Replacements in a nanobody against a plant ubiquitin-like domain

The target is a ubiquitin-like domain-containing protein from Mesangiospermae.

Target sequence: MADSDGVDNNSALPTGSLSPPNTIKIHIKFSGRTIPLTIPPDSTVRIVKSLLQPLTNVLIRGQKLIFKGKVLIDAMNLDQLKILDGAKIMLIASEGLHQGG

Starting nanobody, numbered sequentially rather than by an antibody scheme: DVQLVESGGGLVNPGGSLRLSCAASGRDLSGYPMGWFRQAPGKEREFVVAILLPRVTLDAVSLEGRFTISRDNAKNTVYLQINSLRPEDTAVYYCASTRSGGPFGDEYMDRIDYWGQGTLVTVSS

This is the structural model for those sequences.
Amino acid sequence: MADSDGVDNNSALPTGSLSPPNTIKIHIKFSGRTIPLTIPPDSTVRIVKSLLQPLTNVLIRGQKLIFKGKVLIDAMNLDQLKILDGAKIMLIASEGLHQGG
Amino acid sequence: DVQLVESGGGLVNPGGSLRLSCAASGRDLSGYPMGWFRQAPGKEREFVVAILLPRVTLDAVSLEGRFTISRDNAKNTVYLQINSLRPEDTAVYYCASTRSGGPFGDEYMDRIDYWGQGTLVTVSS
Repeated sequence: MADSDGVDNNSALPTGSLSPPNTIKIHIKFSGRTIPLTIPPDSTVRIVKSLLQPLTNVLIRGQKLIFKGKVLIDAMNLDQLKILDGAKIMLIASEGLHQGG
Repeated sequence: DVQLVESGGGLVNPGGSLRLSCAASGRDLSGYPMGWFRQAPGKEREFVVAILLPRVTLDAVSLEGRFTISRDNAKNTVYLQINSLRPEDTAVYYCASTRSGGPFGDEYMDRIDYWGQGTLVTVSS
């Protein structure tokens, strides 16, 4: 895949995410901020939580991810949950389960 | 003894594209997060984009996906592709890396272990 095949000089016509092949961009909402991750769609919810732990200082077991009003199950893949490019996912931290601080 | 050296900066026209490189030496950084920050004249250094794992990246929301990071592990090098350049993208661009797998973002700059010297991108108005 060519490194330069995105929409680069015509910003009036964005084509959505310019993610690498076979990935999606998801937007994790946490404490008033947005964490935009580009990740393979066959990634598990558990993997997403593990990436979020150093980004949020919330232990994995203290993370609750919510998509379209449903709590996501750790063992399921993003594609199984019909989480598509551009999806917005809420992160709720359980009290007392923050990493070290 | 880890060194990060950016290159590829220069003068570009609005709407154009530019590709920056960051060559790492002194240590193989292929297993560690790497990313890009920038500092416009008179402004604080701000986060642009990072690669956290193979095919996993983290973007600054305000940049609307115009900035793409890629990595060539054989060359111990990361790249920053900047598309649809605007005058407000004029800044010194810095490569950064952390050994801890820790967070990248504006709030976490003090956790960055290695910084490059920067390369200047000027977008003409």

Every structure and effect on binding described here is a computed estimate, presumably reasonable, and none is a measurement.

The first variant is R55N+V56A+R111K. In the parent, meaning the best design so far, CDR2 residue Arg55 rests on target Pro40, and Val56 lies against target Ile39 and Leu51. Arg111, in CDR3, grazes target Asn57. The predicted hold on the target is far looser, so the starting design remains the parent. The variant cannot be placed reliably on the target, and the loss cannot be assigned to any one replacement.

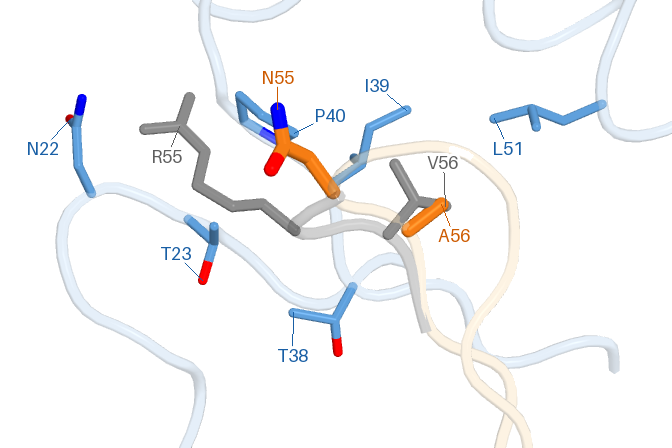
R55N+V56A overlaid on the parent's pose near target Ile39, Pro40 and Leu51, with old side chains gray, new ones orange and target residues blue. The close-ups each come from a single predicted structure, whose polar contacts are dashed; the discussion ignores those that don't recur across predictions.

T57A replaces a CDR2 threonine that pairs backbone to backbone with target Thr38 and also hydrogen bonds to it through its side chain. The variant is predicted to associate less readily than the parent and is set aside. Its pose is uncertain. Alanine keeps the backbone groups but lacks threonine's hydroxyl and branched shape, either of which may support pairing with the target's strand.

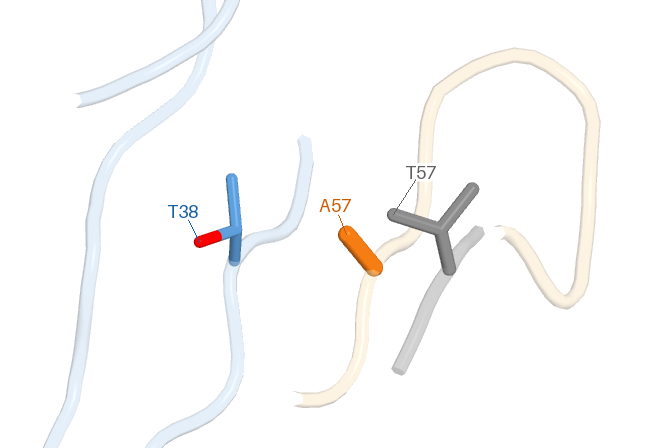
T57A beside target Thr38.

V56H puts histidine in place of the binder valine that contacts target Ile39 and Leu51. Were the binder to take it on, the expected result would be a large loss of binding, so valine stays. No dependable pose emerges. A larger, more polar ring probably fits poorly between these aliphatic side chains.

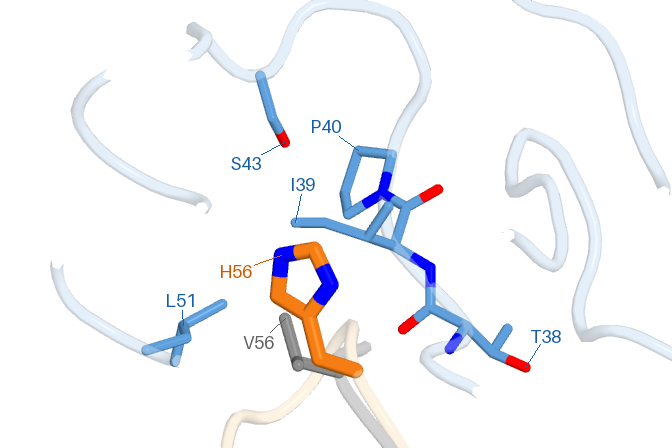
V56H overlaid on the parent's pose near target Ile39 and Leu51.

In CDR3, G101Y replaces a glycine that only brushes target Pro54. The modelled hold is looser, and the parent is kept. With no clear placement, the contacts offer no explanation, though the loop may need glycine's flexibility or lack room for a ring here.

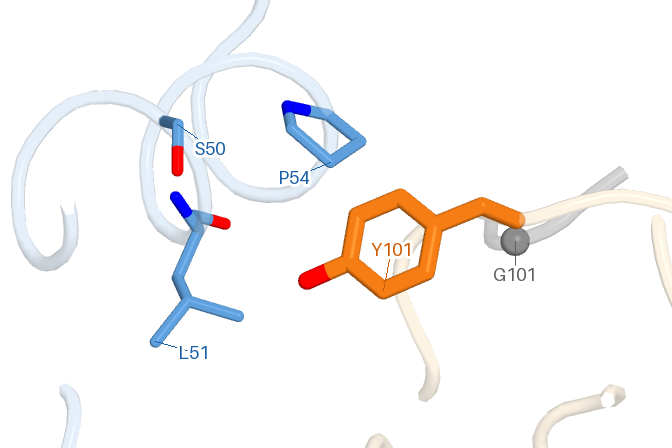
G101Y overlaid on the parent's pose near target Ser50, Leu51 and Pro54.

R55T shortens the CDR2 side chain that lies on target Pro40. This variant is predicted to associate far less readily and is dropped. Its position on the target is unresolved. Arginine's long stem offers a nonpolar surface to the proline ring, and threonine may be too short to do the same.

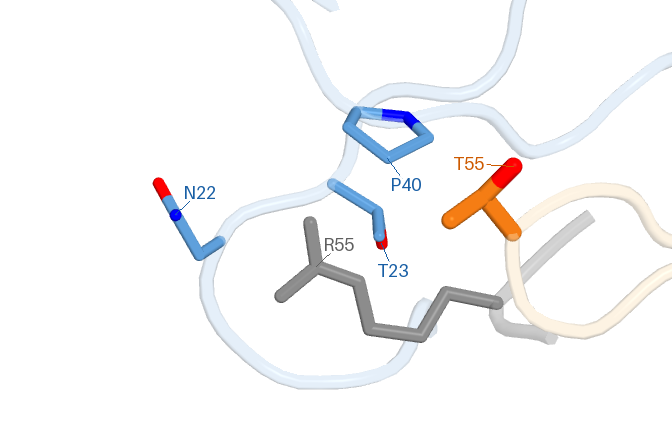
R55T overlaid on the parent's pose near target Asn22, Thr23 and Pro40.

R55Y exchanges the same arginine, with its contact to target Pro40, for an aromatic residue. The expected result is essentially no change in binding, and the parent keeps arginine. The pose shifts, with tyrosine lying against target Pro20, Pro21 and Pro40. Aromatic rings often stack well on proline. Since tyrosine is tolerated and threonine is not, reach and surface probably matter more here than positive charge.

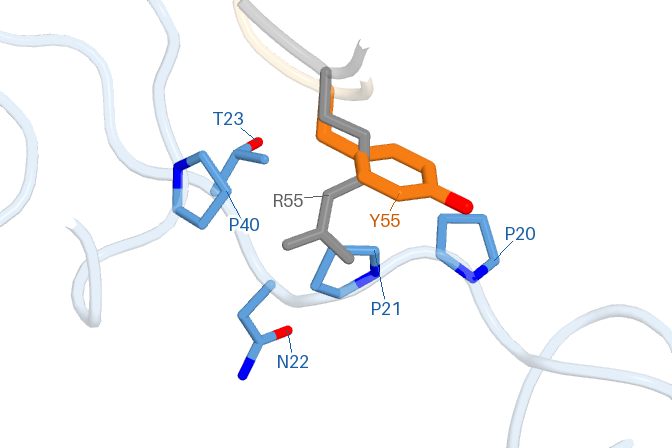
R55Y among target Pro20, Pro21 and Pro40.

L58G+F104L+Y108D spans two binder loops. Leu58 of CDR2 covers target Ile35, Pro36 and Leu37, while in CDR3 Phe104 skims target Leu55 and Tyr108 hydrogen bonds to target Arg33. The computed hold is much looser, and none of these replacements is kept. No trustworthy pose is found. Removing leucine from a hydrophobic strand surface is a plausible cause, but losing either aromatic ring could also contribute.

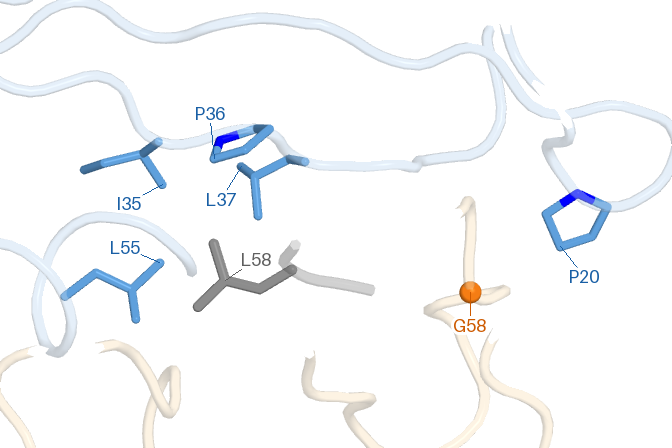
L58G overlaid on the parent's pose near target Ile35, Pro36 and Leu37.

The next variant is L53E+D59Y+F104Y. In CDR2, Leu53 contacts target Leu51, and Asp59 forms a salt bridge with target Lys25 and a backbone hydrogen bond with target Pro36. Binder Phe104 lightly touches target Leu55. The variant is predicted to associate far less readily, leaving the parent unchanged. Its placement is uncertain. It both brings a charge to a hydrophobic contact and removes the acid facing Lys25, and these possible costs cannot be separated.

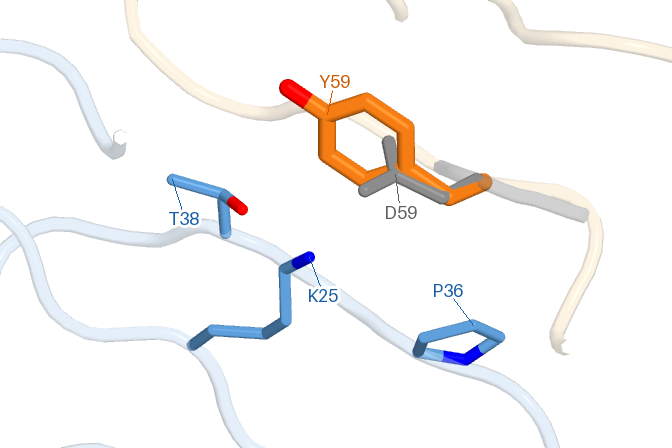
D59Y overlaid on the parent's pose near target Lys25, Pro36 and Thr38.

T57E places an acid at the binder position that hydrogen bonds with target Thr38. Adopting it would bring a large predicted loss of binding, so threonine stays. The prediction settles on no firm pose. A long, charged side chain seems to suit this strand pairing even less than a small, neutral one.

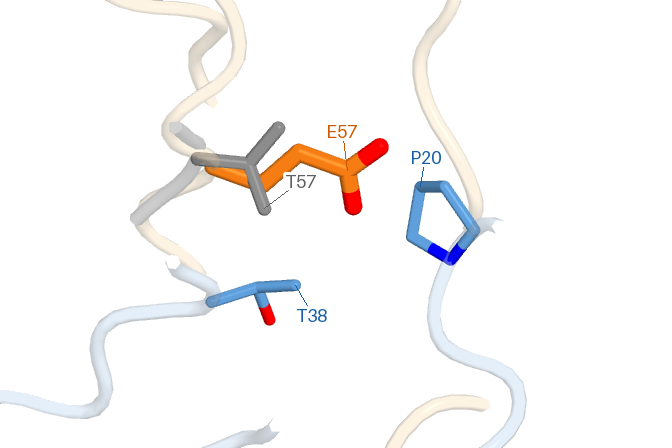
T57E overlaid on the parent's pose near target Pro20 and Thr38.

G102Y replaces another CDR3 glycine in slight contact with target Pro54. The predicted hold is neither tighter nor looser, and the parent stands. In a shifted pose, the tyrosine lies against Pro54. Binder Val56 gains contact with target Leu37 and binder Tyr108 hydrogen bonds to target Asn57, while binder Leu58 leaves target Ile35. The gains and the loss may roughly cancel.

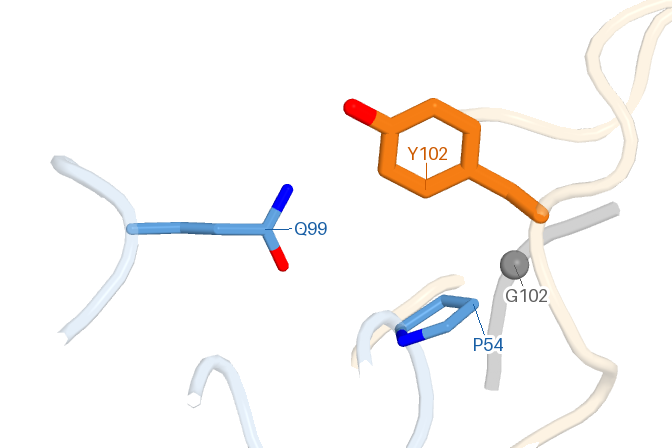
G102Y near target Pro54 and Gln99.

R55P+T57V+P103S replaces binder Arg55, which rests on target Pro40, binder Thr57, which pairs with target Thr38, and CDR3 Pro103, which lies against target Pro54 and Leu55. The variant is expected to associate much less readily and is not carried forward. It has no reliable pose. Proline restricts the CDR2 backbone and valine lacks threonine's hydroxyl, but no replacement is isolated here.

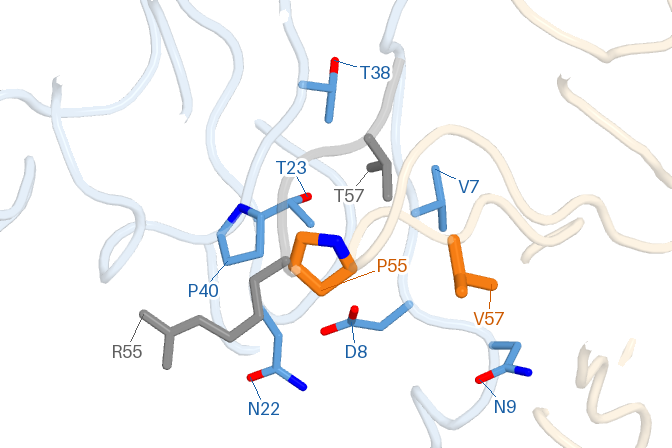
R55P+T57V near target Asn22, Thr38 and Pro40.

L52I swaps a CDR2 leucine, in marginal contact with target Leu37 and Leu55, for its isomer. The modelled result is a large loss of binding, so leucine remains. The pose is unresolved, and such slight contacts do not explain the size of the effect. Isoleucine branches closer to the backbone, which might disturb the shape of the loop.

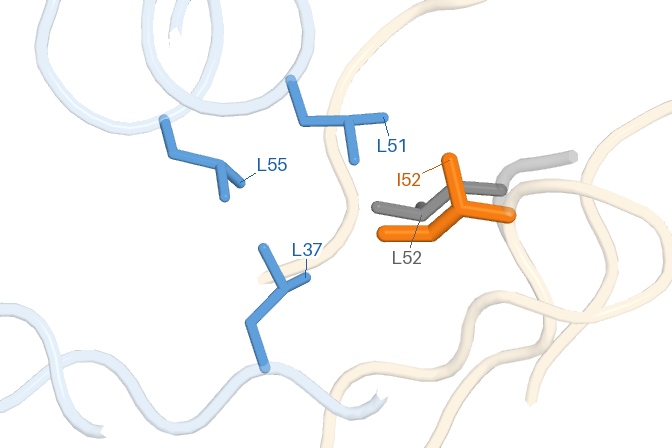
L52I near target Leu37, Leu51 and Leu55.

G105L adds a side chain to a CDR3 position that has no lasting contact with the target. The predicted hold is tighter, and this variant becomes the parent. The new leucine settles against target Leu55. The pose shifts, so that binder Leu58 loses target Ile35 and binder Asp59 loses its backbone hydrogen bond with target Pro36. Covering more hydrophobic surface on the target's helix probably outweighs those losses.

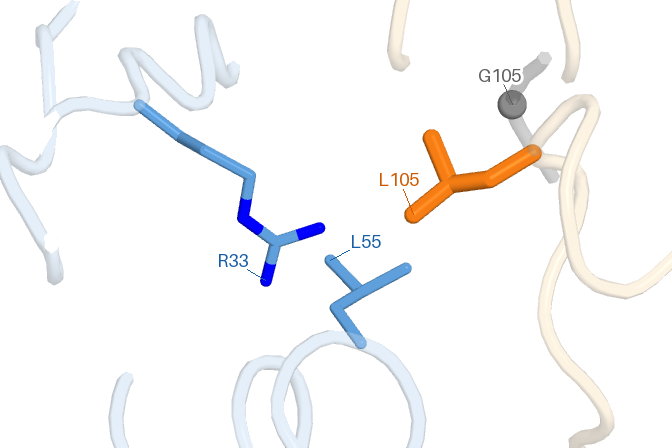
G105L near target Arg33 and Leu55.

T57S+D59L+P103V is built on this new parent. Here binder Thr57 holds target Thr38 through the backbone, Asp59 forms its salt bridge with target Lys25, and Pro103 just grazes target Pro54 and Leu55. The variant is predicted to associate far less readily and is discarded. It cannot be positioned with confidence. Leucine cannot form the salt bridge, although the other replacements may share in the loss.

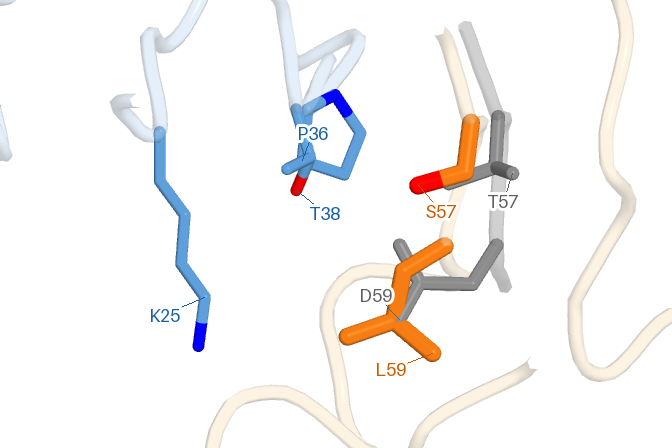
T57S+D59L near target Lys25, Pro36 and Thr38.

D59E lengthens the binder acid that faces target Lys25 by one methylene group. Were it adopted, the expected result would be a loss of binding, so aspartate stays. Glutamate still forms the salt bridge, and binder Arg111 gains a hydrogen bond to a backbone that does little to clarify the outcome. Charge alone seems insufficient, and the shorter acid may hold the pair in a better geometry.

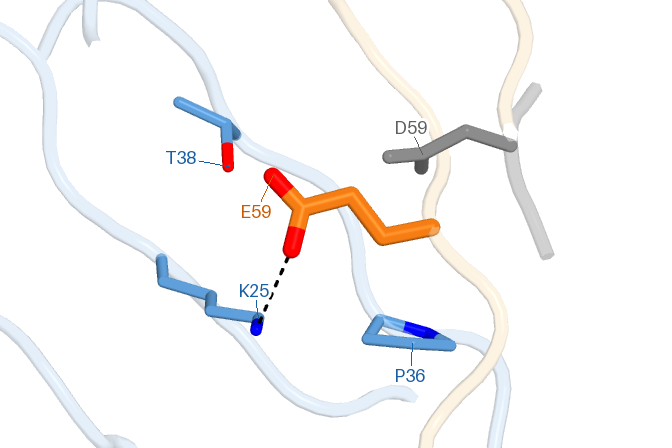
D59E near target Lys25, Pro36 and Thr38.

V56A, now on its own, trims the binder side chain that contacts target Ile39 and Leu51. The computed hold is far looser, and the parent is retained. No convincing pose appears. Together with the histidine result, this suggests a snug hydrophobic site that alanine underfills. It could also be enough to account for the first variant's loss, although that variant had a different parent.

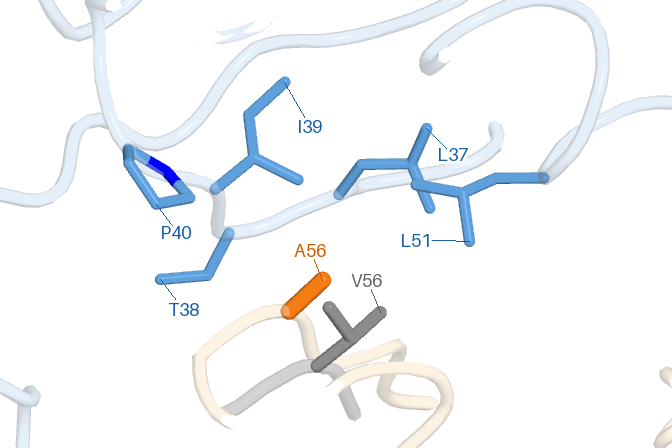
V56A near target Leu37, Ile39 and Leu51.

T57N offers another polar side chain at the binder position whose backbone pairs with target Thr38. The variant is predicted to associate less readily, so threonine is kept. Asparagine preserves the pairing and touches target Pro20, and binder Asp59 regains its backbone bond with target Pro36. These contacts do not explain the loss. One inference that also fits alanine and glutamate is that threonine's branching near the backbone favors the extended shape needed for strand pairing.

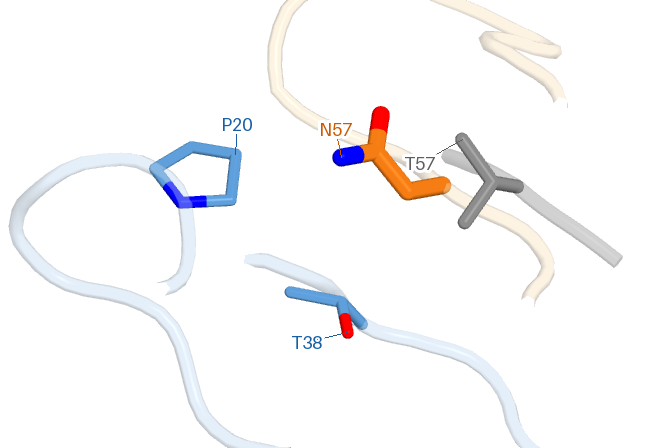
T57N near target Pro20 and Thr38.

P103G removes the CDR3 proline that, in this parent, only skims target Pro54 and Leu55. The expected result is an improvement in binding, and the variant becomes the parent. Glycine makes no persistent target contact, so the benefit is probably indirect. A freer backbone may help the loop settle around binder Leu105.

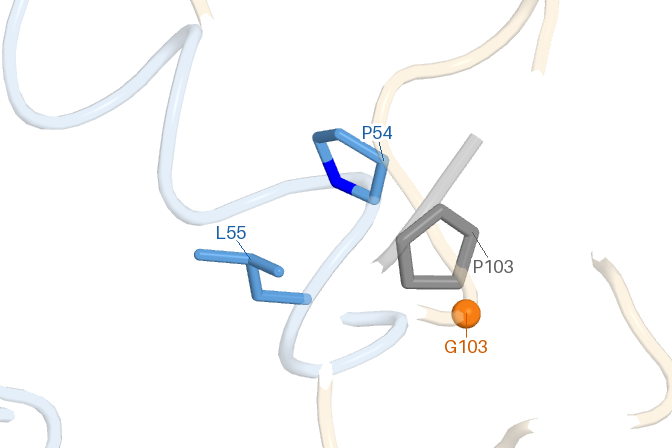
P103G near target Pro54 and Leu55.

D106E+E107P+R111E lies entirely in CDR3. Binder Asp106 has no stable target contact, Glu107 rests against target Arg33 in a salt bridge, and Arg111 hydrogen bonds to target Asn57. The predicted hold is tighter, and all three replacements are carried forward. Glu106 now hydrogen bonds to Arg33 through its backbone, Pro107 only brushes Arg33, and Glu111 keeps a hydrogen bond to Asn57. Binder Phe104 comes to lie on target Leu55, and binder Asp59 recovers its backbone bond with target Pro36. A reshaped loop may more than repay the lost salt bridge, but no individual replacement can take the credit.

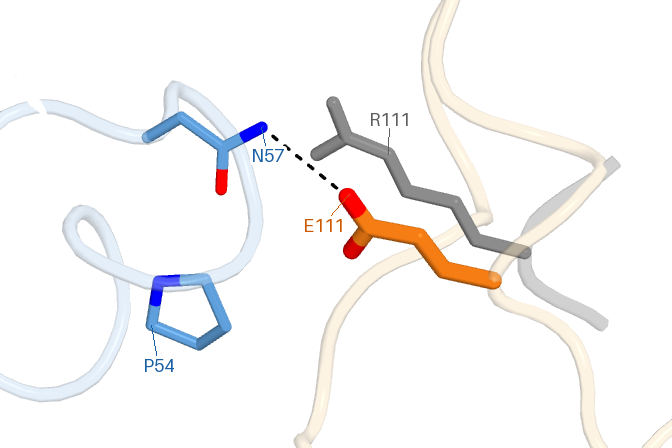
R111E near target Pro54 and Asn57.

The best design overall is therefore P103G+G105L+D106E+E107P+R111E. It is predicted to bind far better than the starting nanobody, with a confidently modelled interface.

Final sequence: DVQLVESGGGLVNPGGSLRLSCAASGRDLSGYPMGWFRQAPGKEREFVVAILLPRVTLDAVSLEGRFTISRDNAKNTVYLQINSLRPEDTAVYYCASTRSGGGFLEPYMDEIDYWGQGTLVTVSS

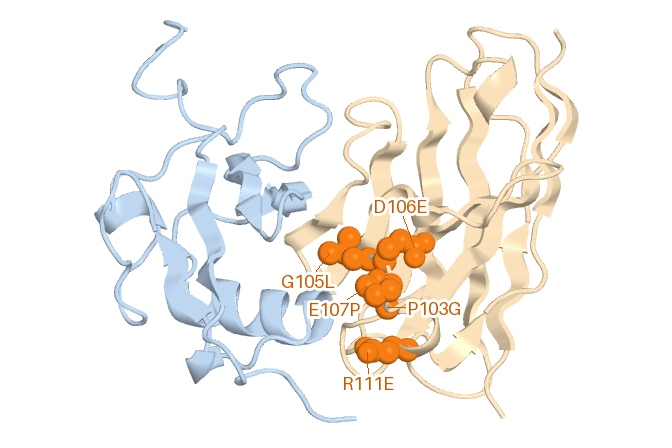
The whole final complex, with the target pale blue, the binder pale orange and the side chains that differ from the start shown as orange spheres.

Against this target, the predictions favor a CDR2 that runs along the strand containing target Pro36 to Thr38, held by backbone hydrogen bonds from binder Thr57 and Asp59. Threonine fares best among the residues tried at binder position 57. Position 59 prefers the short acid opposite target Lys25, which framework Glu64 also engages in the final design. Position 56 favors valine against target Ile39, and position 55 a large side chain, arginine or tyrosine, that reaches target Pro40. Binder Leu52 and Leu53 cover target Leu51, Leu58 covers target Pro36, Leu37 and Leu55, and framework Val61 lies on target Thr34 and Pro36. Of these four, only Leu52 is tested alone.

In CDR3, the predictions favor leucine at position 105, where it finally contacts target Ile35 and Leu55 alongside binder Phe104, and glycine at position 103. Glu106, Pro107 and Glu111 are supported only as a set. With them, the loop hydrogen bonds to target Arg33 and Asn57, and binder Tyr108 lies against target Thr56 and Asn57.

The predictions argue against alanine or histidine at binder position 56, threonine at 55, tyrosine at 101 and, especially among the choices at 57, glutamate. Even the conservative L52I and D59E carry a predicted cost, so the CDR2 contacts are best preserved while further hydrophobic contact is sought through CDR3.